# Mutations in a minibinder against a Xanthomonadaceae phage tail tube protein

Target, the phage tail tube protein: MANPLKRMGKATIKVGDVTVESMPGATLSPGGIARTTVNGANKVLGFTETPAPSHLEFSVAVKRGFQPSSLHTDNASIVFTTDTGQVYTISNAWSLNAPNMDSGAGTAAYVFEGPEATEVVG

Starting minibinder, 74 residues: SDYYYKFLKRMGLEEHDRIVRKMVKALKNGDDKRLKKLVKKYRKVKKKNPGASFLQVLDEDGNVILEVAKVKDN

Co-folded model of the target and the binder:
Amino acid sequence: MANPLKRMGKATIKVGDVTVESMPGATLSPGGIARTTVNGANKVLGFTETPAPSHLEFSVAVKRGFQPSSLHTDNASIVFTTDTGQVYTISNAWSLNAPNMDSGAGTAAYVFEGPEATEVVG
Amino acid sequence: SDYYYKFLKRMGLEEHDRIVRKMVKALKNGDDKRLKKLVKKYRKVKKKNPGASFLQVLDEDGNVILEVAKVKDN
Repeated sequence: MANPLKRMGKATIKVGDVTVESMPGATLSPGGIARTTVNGANKVLGFTETPAPSHLEFSVAVKRGFQPSSLHTDNASIVFTTDTGQVYTISNAWSLNAPNMDSGAGTAAYVFEGPEATEVVG
Repeated sequence: SDYYYKFLKRMGLEEHDRIVRKMVKALKNGDDKRLKKLVKKYRKVKKKNPGASFLQVLDEDGNVILEVAKVKDN
């Protein structure tokens, strides 16, 4: 007999007006200053800095009525909250490419990038 | 579309979602003061029902083009 308290459904995704079944979660890299240590022959000389963009990846299940191009945009506002309570925001984000379609898995993979994400401290 | 909202209701996440929607609109409008206030409110609601994460994306015209809600396994 199934336990009536058993939790059902782990995630849901809605793209525009189309709801699709859950996929593995989104991955956010906040970006910002990346540093590389510079070593000399016998001592550490210092470091260099390069800017890194914020980077967001996710996949959606492709179903009847889903239009993959609907997520291809060049000026998006993004809010991402974590299960532990962190809140990240990205202003002026853009999708990198047309989605990568995987007919075997029935998914479309998307990448957004933007300026360094802001962690909202509250 | 009602799958998403039925999921929210089933998981007790309706208020979380309402706040996140307001956060992304405040972000788009550049209203940093309101955004910080909403994050405080969200954290209070999340304390009562932890284990959820959200992702929302607005396009330039203010349309919500992506909404993800996820609950961690126990």

The site consisted largely of strands and loops. The binder's first strand paired with target Ser77 to Thr81, and its second with target Lys10 to Gly16. Their side chains met a hydrophobic patch around target Phe58, Leu71 and Phe80, while the second and third helices covered target Val79, Val87 and Val120.

All structures and binding effects were computed rather than measured. Each trial mutated the incumbent, the best binder so far. Residues belong to the binder unless assigned to the target.

## Trial 1: p.Lys70Tyr

Lys70, in the second strand, rested against target Ala11. With tyrosine, predicted binding was stronger, and this variant became the incumbent. Tyr70 also reached target Gly9 and Pro24, suggesting that a broad ring covered this surface better than a flexible, charged chain.

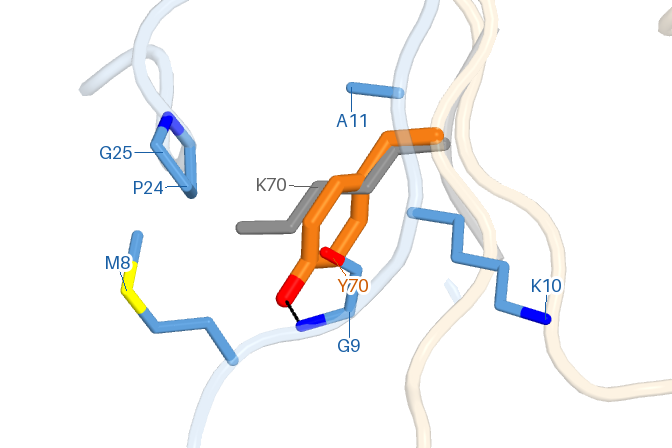
The p.Lys70Tyr mutation, old side chain gray and new orange, with target residues including Gly9, Ala11 and Pro24 in blue. Only one of the repeated predictions is pictured each time, with dashes for its possible hydrogen bonds; only those that persist from model to model count as bonds in the text.

## Trial 2: p.Val39Met

In the third helix, Val39 touched target Val87 and Val120. Methionine was expected to reduce affinity and was discarded. It additionally reached target Gly122, but the second helix lost contacts, perhaps displaced by the longer side chain.

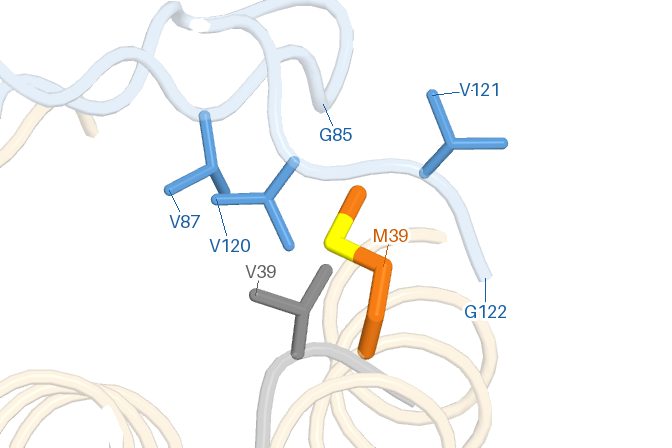
The p.Val39Met mutation beside target Val87, Val120 and Gly122.

## Trial 3: p.Gln56Tyr/p.Leu58Phe

First-strand Gln56 and Leu58 made backbone hydrogen bonds with target Val79 and Ser77, respectively. Predicted binding was weaker, so the incumbent stayed. The bonds survived and Phe58 leaned on target Ser77, but Val24 and Leu27 lost that residue, possibly crowded by the new rings.

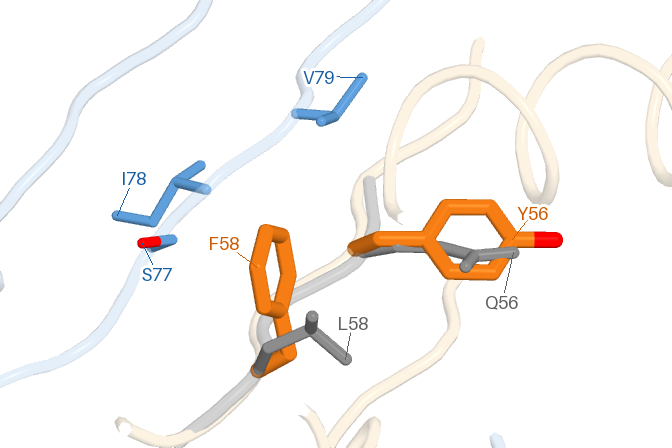
The p.Gln56Tyr/p.Leu58Phe mutations along target Ser77, Ile78 and Val79.

## Trial 4: p.Leu66Ser

Second-strand Leu66 nestled among target Ile13, Phe58 and Leu71. Serine gave weaker predicted binding and was dropped. Of those partners it kept only target Phe58, and the binder shifted, probably because a small polar group filled the hydrophobic patch poorly.

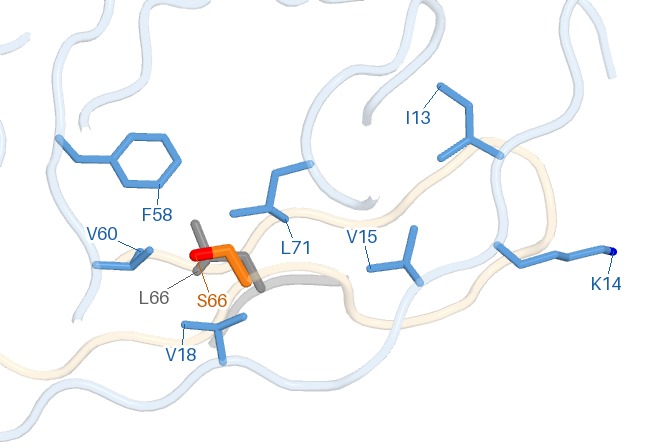
The p.Leu66Ser mutation among target Ile13, Phe58 and Leu71.

## Trial 5: p.Phe54Gln/p.Glu67Ile

Phe54, in the first strand, bonded through its backbone to target Thr81; Glu67, in the second, paired with and lay against target Lys14. Together the mutations were expected to reduce affinity greatly, and neither was kept. No reliable binding geometry emerged, so contacts could not explain the loss.

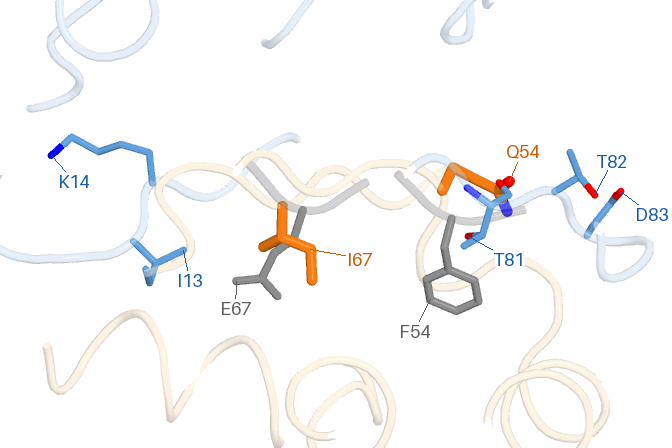
The p.Phe54Gln/p.Glu67Ile mutations with target Lys14 and Thr81.

## Trial 6: p.Asp2Asn/p.Val64Ile

Asp2, in the first helix, had no consistent partner, and loop residue Val64 grazed target Gly16. Stronger predicted binding made the double mutant the incumbent. Asn2 touched target Lys14 and hydrogen-bonded to target Thr19, whereas Ile64 made no lasting contact. Asparagine therefore seemed the likelier contributor, although neither mutation was tested alone.

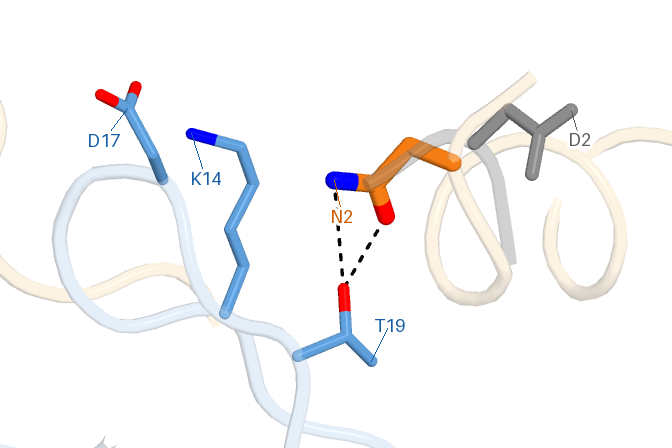
The p.Asp2Asn mutation near target Lys14, Asp17 and Thr19.

## Trial 7: p.Gln56Tyr

Gln56, paired with the backbone of target Val79, was now mutated alone. The change was expected to reduce affinity and was set aside. Tyr56 preserved the pairing, but Val20 and Met23 lost target Val79, suggesting that the ring disturbed the second helix's packing.

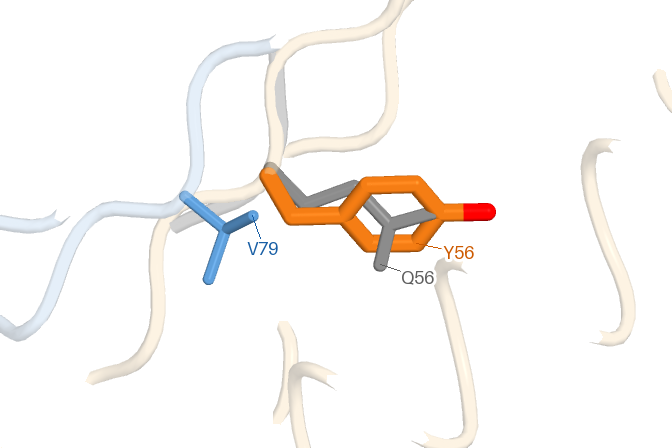
The p.Gln56Tyr mutation beside target Val79.

## Trial 8: p.Lys28Phe

Lys28, in the second helix, only brushed target Ser77. Predicted binding was weaker with phenylalanine, and lysine stayed. The ring found no stable partner, so it apparently offered nothing to offset packing lost at target Val79.

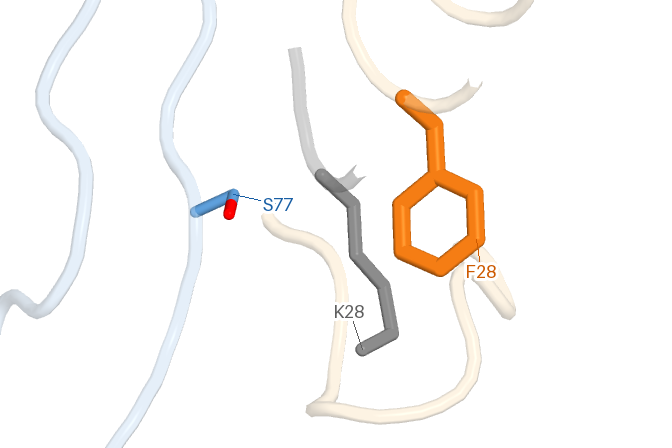
The p.Lys28Phe mutation near target Ser77.

## Trial 9: p.Leu66Glu/p.Val71Ile

Leu66 contacted target Ile13, Phe58 and Leu71, while Val71, further along the strand, paired with target Lys10. Far weaker predicted binding left the incumbent in place. In a shifted complex, Glu66 met target Val60 and Leu71, and Ile71 exchanged its backbone pairing for contact with target Ile13. Placing a charge against hydrophobic residues was a plausible cost, though not an isolated one.

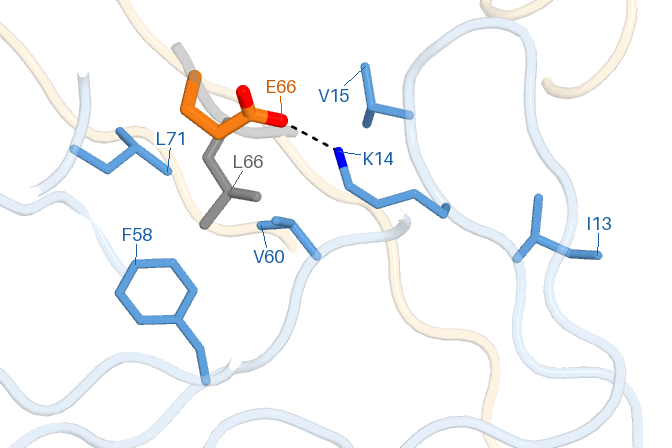
The p.Leu66Glu mutation among target Phe58, Val60 and Leu71.

## Trial 10: p.Glu60Leu/p.Leu66Trp

Loop residue Glu60 paired with target Asn75 near the similarly charged target Asp74; Leu66 occupied the hydrophobic patch. The combination was expected to reduce affinity and was rejected. Leu60 lost the backbone bond, and Trp66 reached target Val15, Val60, Phe66 and Leu71 as the binder moved. Either the lost bond or tryptophan's bulk could have been responsible.

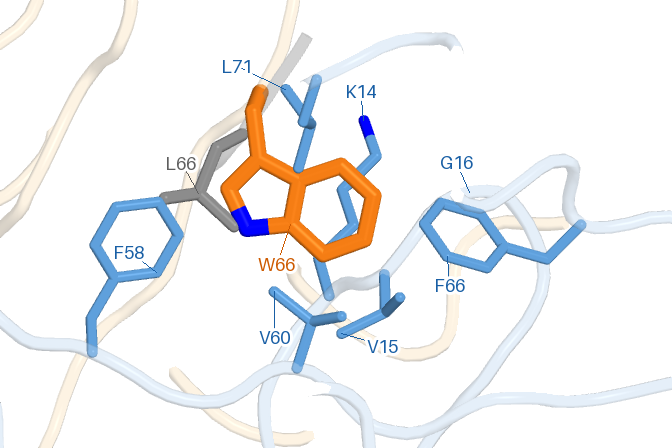
The p.Leu66Trp mutation with target Val15, Val60, Phe66 and Leu71.

## Trial 11: p.Asp61Asn

Asp61 sat in a loop without persistent target contact. Predicted binding was essentially unchanged, and the incumbent remained. Asn61 was equally unengaged, suggesting that this charge mattered little.

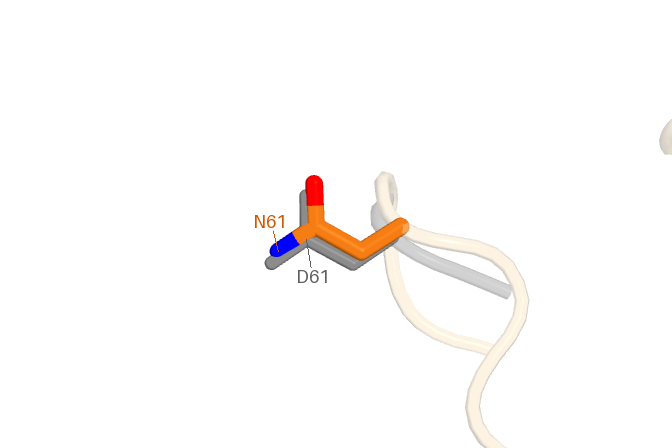
The p.Asp61Asn mutation, with no target residue close enough to draw.

## Trial 12: p.Glu60Ala/p.Tyr70Phe

Glu60 paired with target Asn75, and Tyr70 covered target Ala11, Gly25 and Ala26. This variant's predicted binding was weaker, and it was dropped. Ala60 kept the backbone bond, while Phe70 lay across target Gly9 to Ala11, Pro24 and Gly25. Any relief of repulsion from target Asp74 was apparently outweighed, but the contacts did not show how.

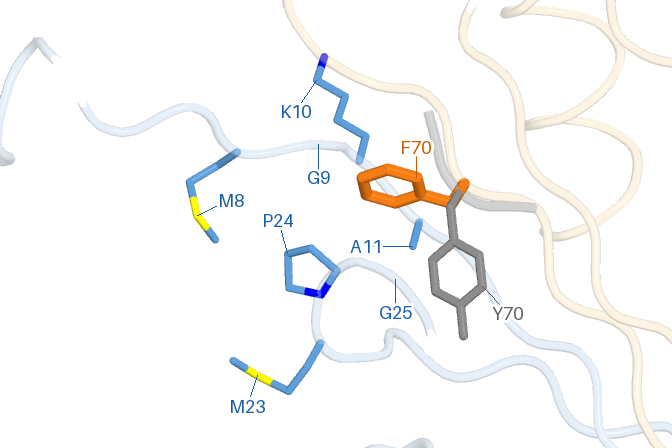
The p.Tyr70Phe mutation against target Gly9, Ala11, Pro24 and Gly25.

## Trial 13: p.Val68Ala

Val68, in the second strand, touched target Ile13. Alanine left expected affinity about the same and was not adopted. It retained that contact, so valine's extra bulk seemed dispensable.

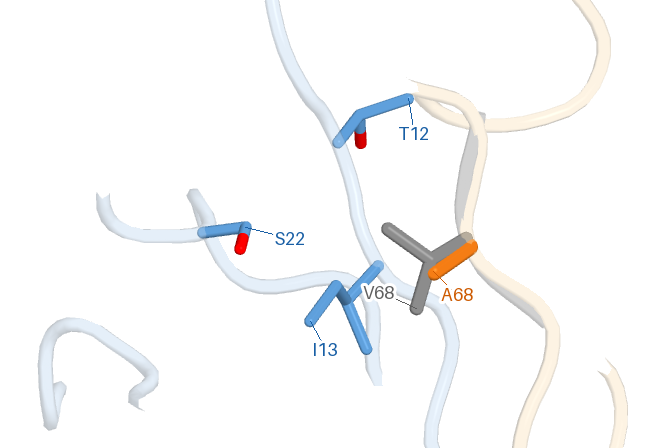
The p.Val68Ala mutation near target Thr12, Ile13 and Ser22.

## Trial 14: p.Leu66Asn

Leu66 still lay against target Ile13, Phe58 and Leu71. Asparagine was expected to reduce affinity sharply, and leucine was retained. Asn66 lost target Ile13 and the binder moved. Because asparagine approaches leucine in size, polarity was the likely problem.

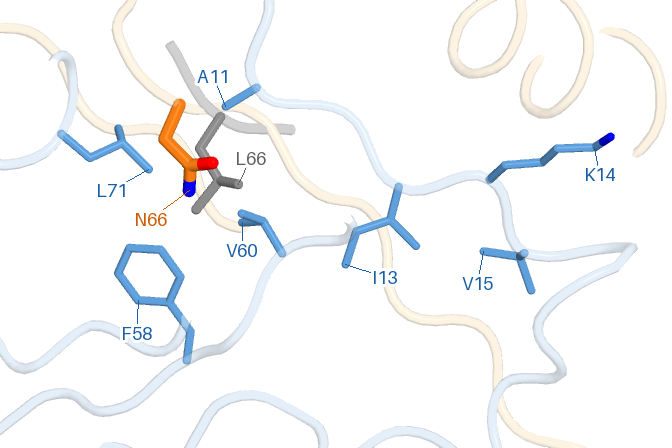
The p.Leu66Asn mutation among target Ile13, Phe58 and Leu71.

## Trial 15: p.Leu27Asn/p.Gln56Tyr

Second-helix Leu27 touched target Ser77 and Thr89, and Gln56 paired with target Val79. These mutations were expected to enhance affinity, and both entered the incumbent. Asn27 contacted target Val79 and Thr89, Tyr56 kept the pairing, and the binder resettled, bringing Tyr4 to target Gly16 and Phe7 to target Val18. Tyr56 alone had weakened predicted binding in the same incumbent, so Asn27 may have helped accommodate the ring. Asn27 was never tested alone.

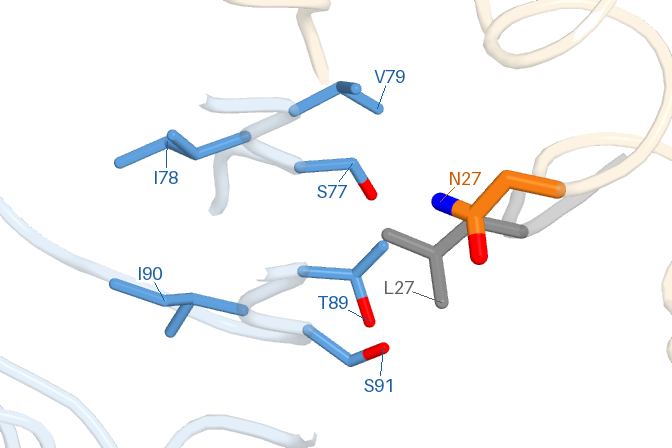
The p.Leu27Asn mutation beside target Ser77, Val79 and Thr89.

## Trial 16: p.Ile64Leu/p.Ile65Arg

Loop residue Ile64 lacked a regular partner, whereas second-strand Ile65 rested on target Leu71. Predicted binding became far weaker, and both mutations were discarded. In the displaced binder, Leu64 grazed target Gly16, and Arg65 only skimmed target Lys14 to Gly16 and Leu71. Exchanging hydrophobic packing for a charge near a target lysine may have contributed.

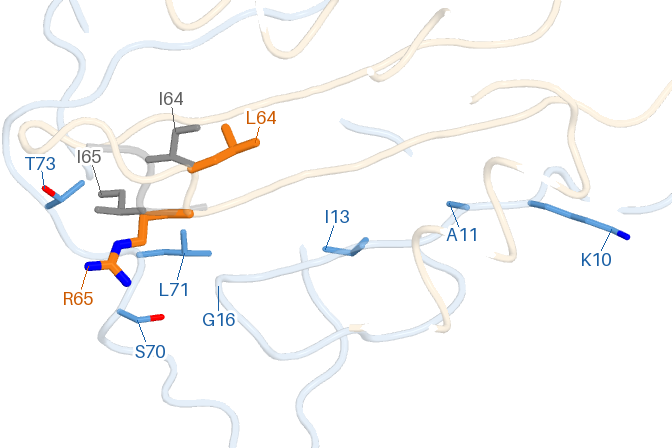
The p.Ile64Leu/p.Ile65Arg mutations near target Gly16 and Leu71.

## Trial 17: p.Leu35Val

Leu35, in the third helix, contacted target Val120. Valine was expected to reduce affinity greatly and was not kept. It still reached that residue, but Tyr4, Phe7 and Asn27 lost contacts. The local contact did not explain the loss; valine's shorter, β-branched side chain may have unsettled the helices.

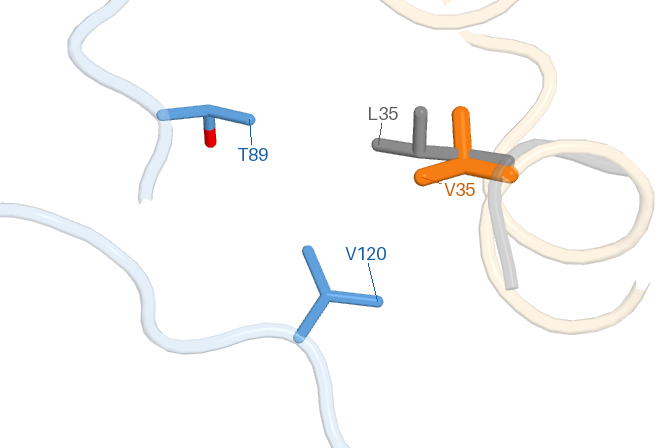
The p.Leu35Val mutation with target Thr89 and Val120.

## The resulting design

The best design carried p.Asp2Asn/p.Leu27Asn/p.Gln56Tyr/p.Val64Ile/p.Lys70Tyr. Its predicted binding was far stronger than the starting design's, and its interface was modelled with confidence.

Final sequence: SNYYYKFLKRMGLEEHDRIVRKMVKANKNGDDKRLKKLVKKYRKVKKKNPGASFLYVLDEDGNIILEVAYVKDN

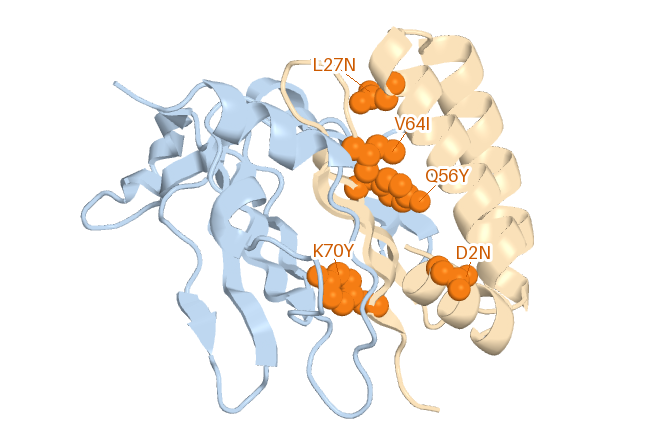
The final complex, target pale blue and binder pale orange, with side chains that differ from the start as orange spheres.

## What the predictions favored

The predictions favored backbone pairing from Phe54, Tyr56, Leu58 and Glu60 to target Thr81, Val79, Ser77 and Asn75. The second strand ultimately contributed packing rather than pairing, with hydrophobic Ile65 and Leu66 against target Leu71 and tyrosine at 70 over target Gly25 and Ala26. On the third helix, leucine at 35 and valine at 39 suited the surface around target Val120, while Tyr42, Arg43 and Lys46, never varied, supplied hydrogen bonds. Asn2 with Ile64, and Asn27 with Tyr56, were supported as pairs.

The predictions disfavored polar residues at 66, valine at 35, methionine at 39, phenylalanine at 28, and Tyr56 without Asn27. Combinations placing charge at 65 or 66, placing tryptophan at 66, replacing Glu60, or changing Phe54 and Glu67 together also fared worse. Reaching more target residues from one position did not reliably strengthen predicted binding when packing elsewhere was disturbed.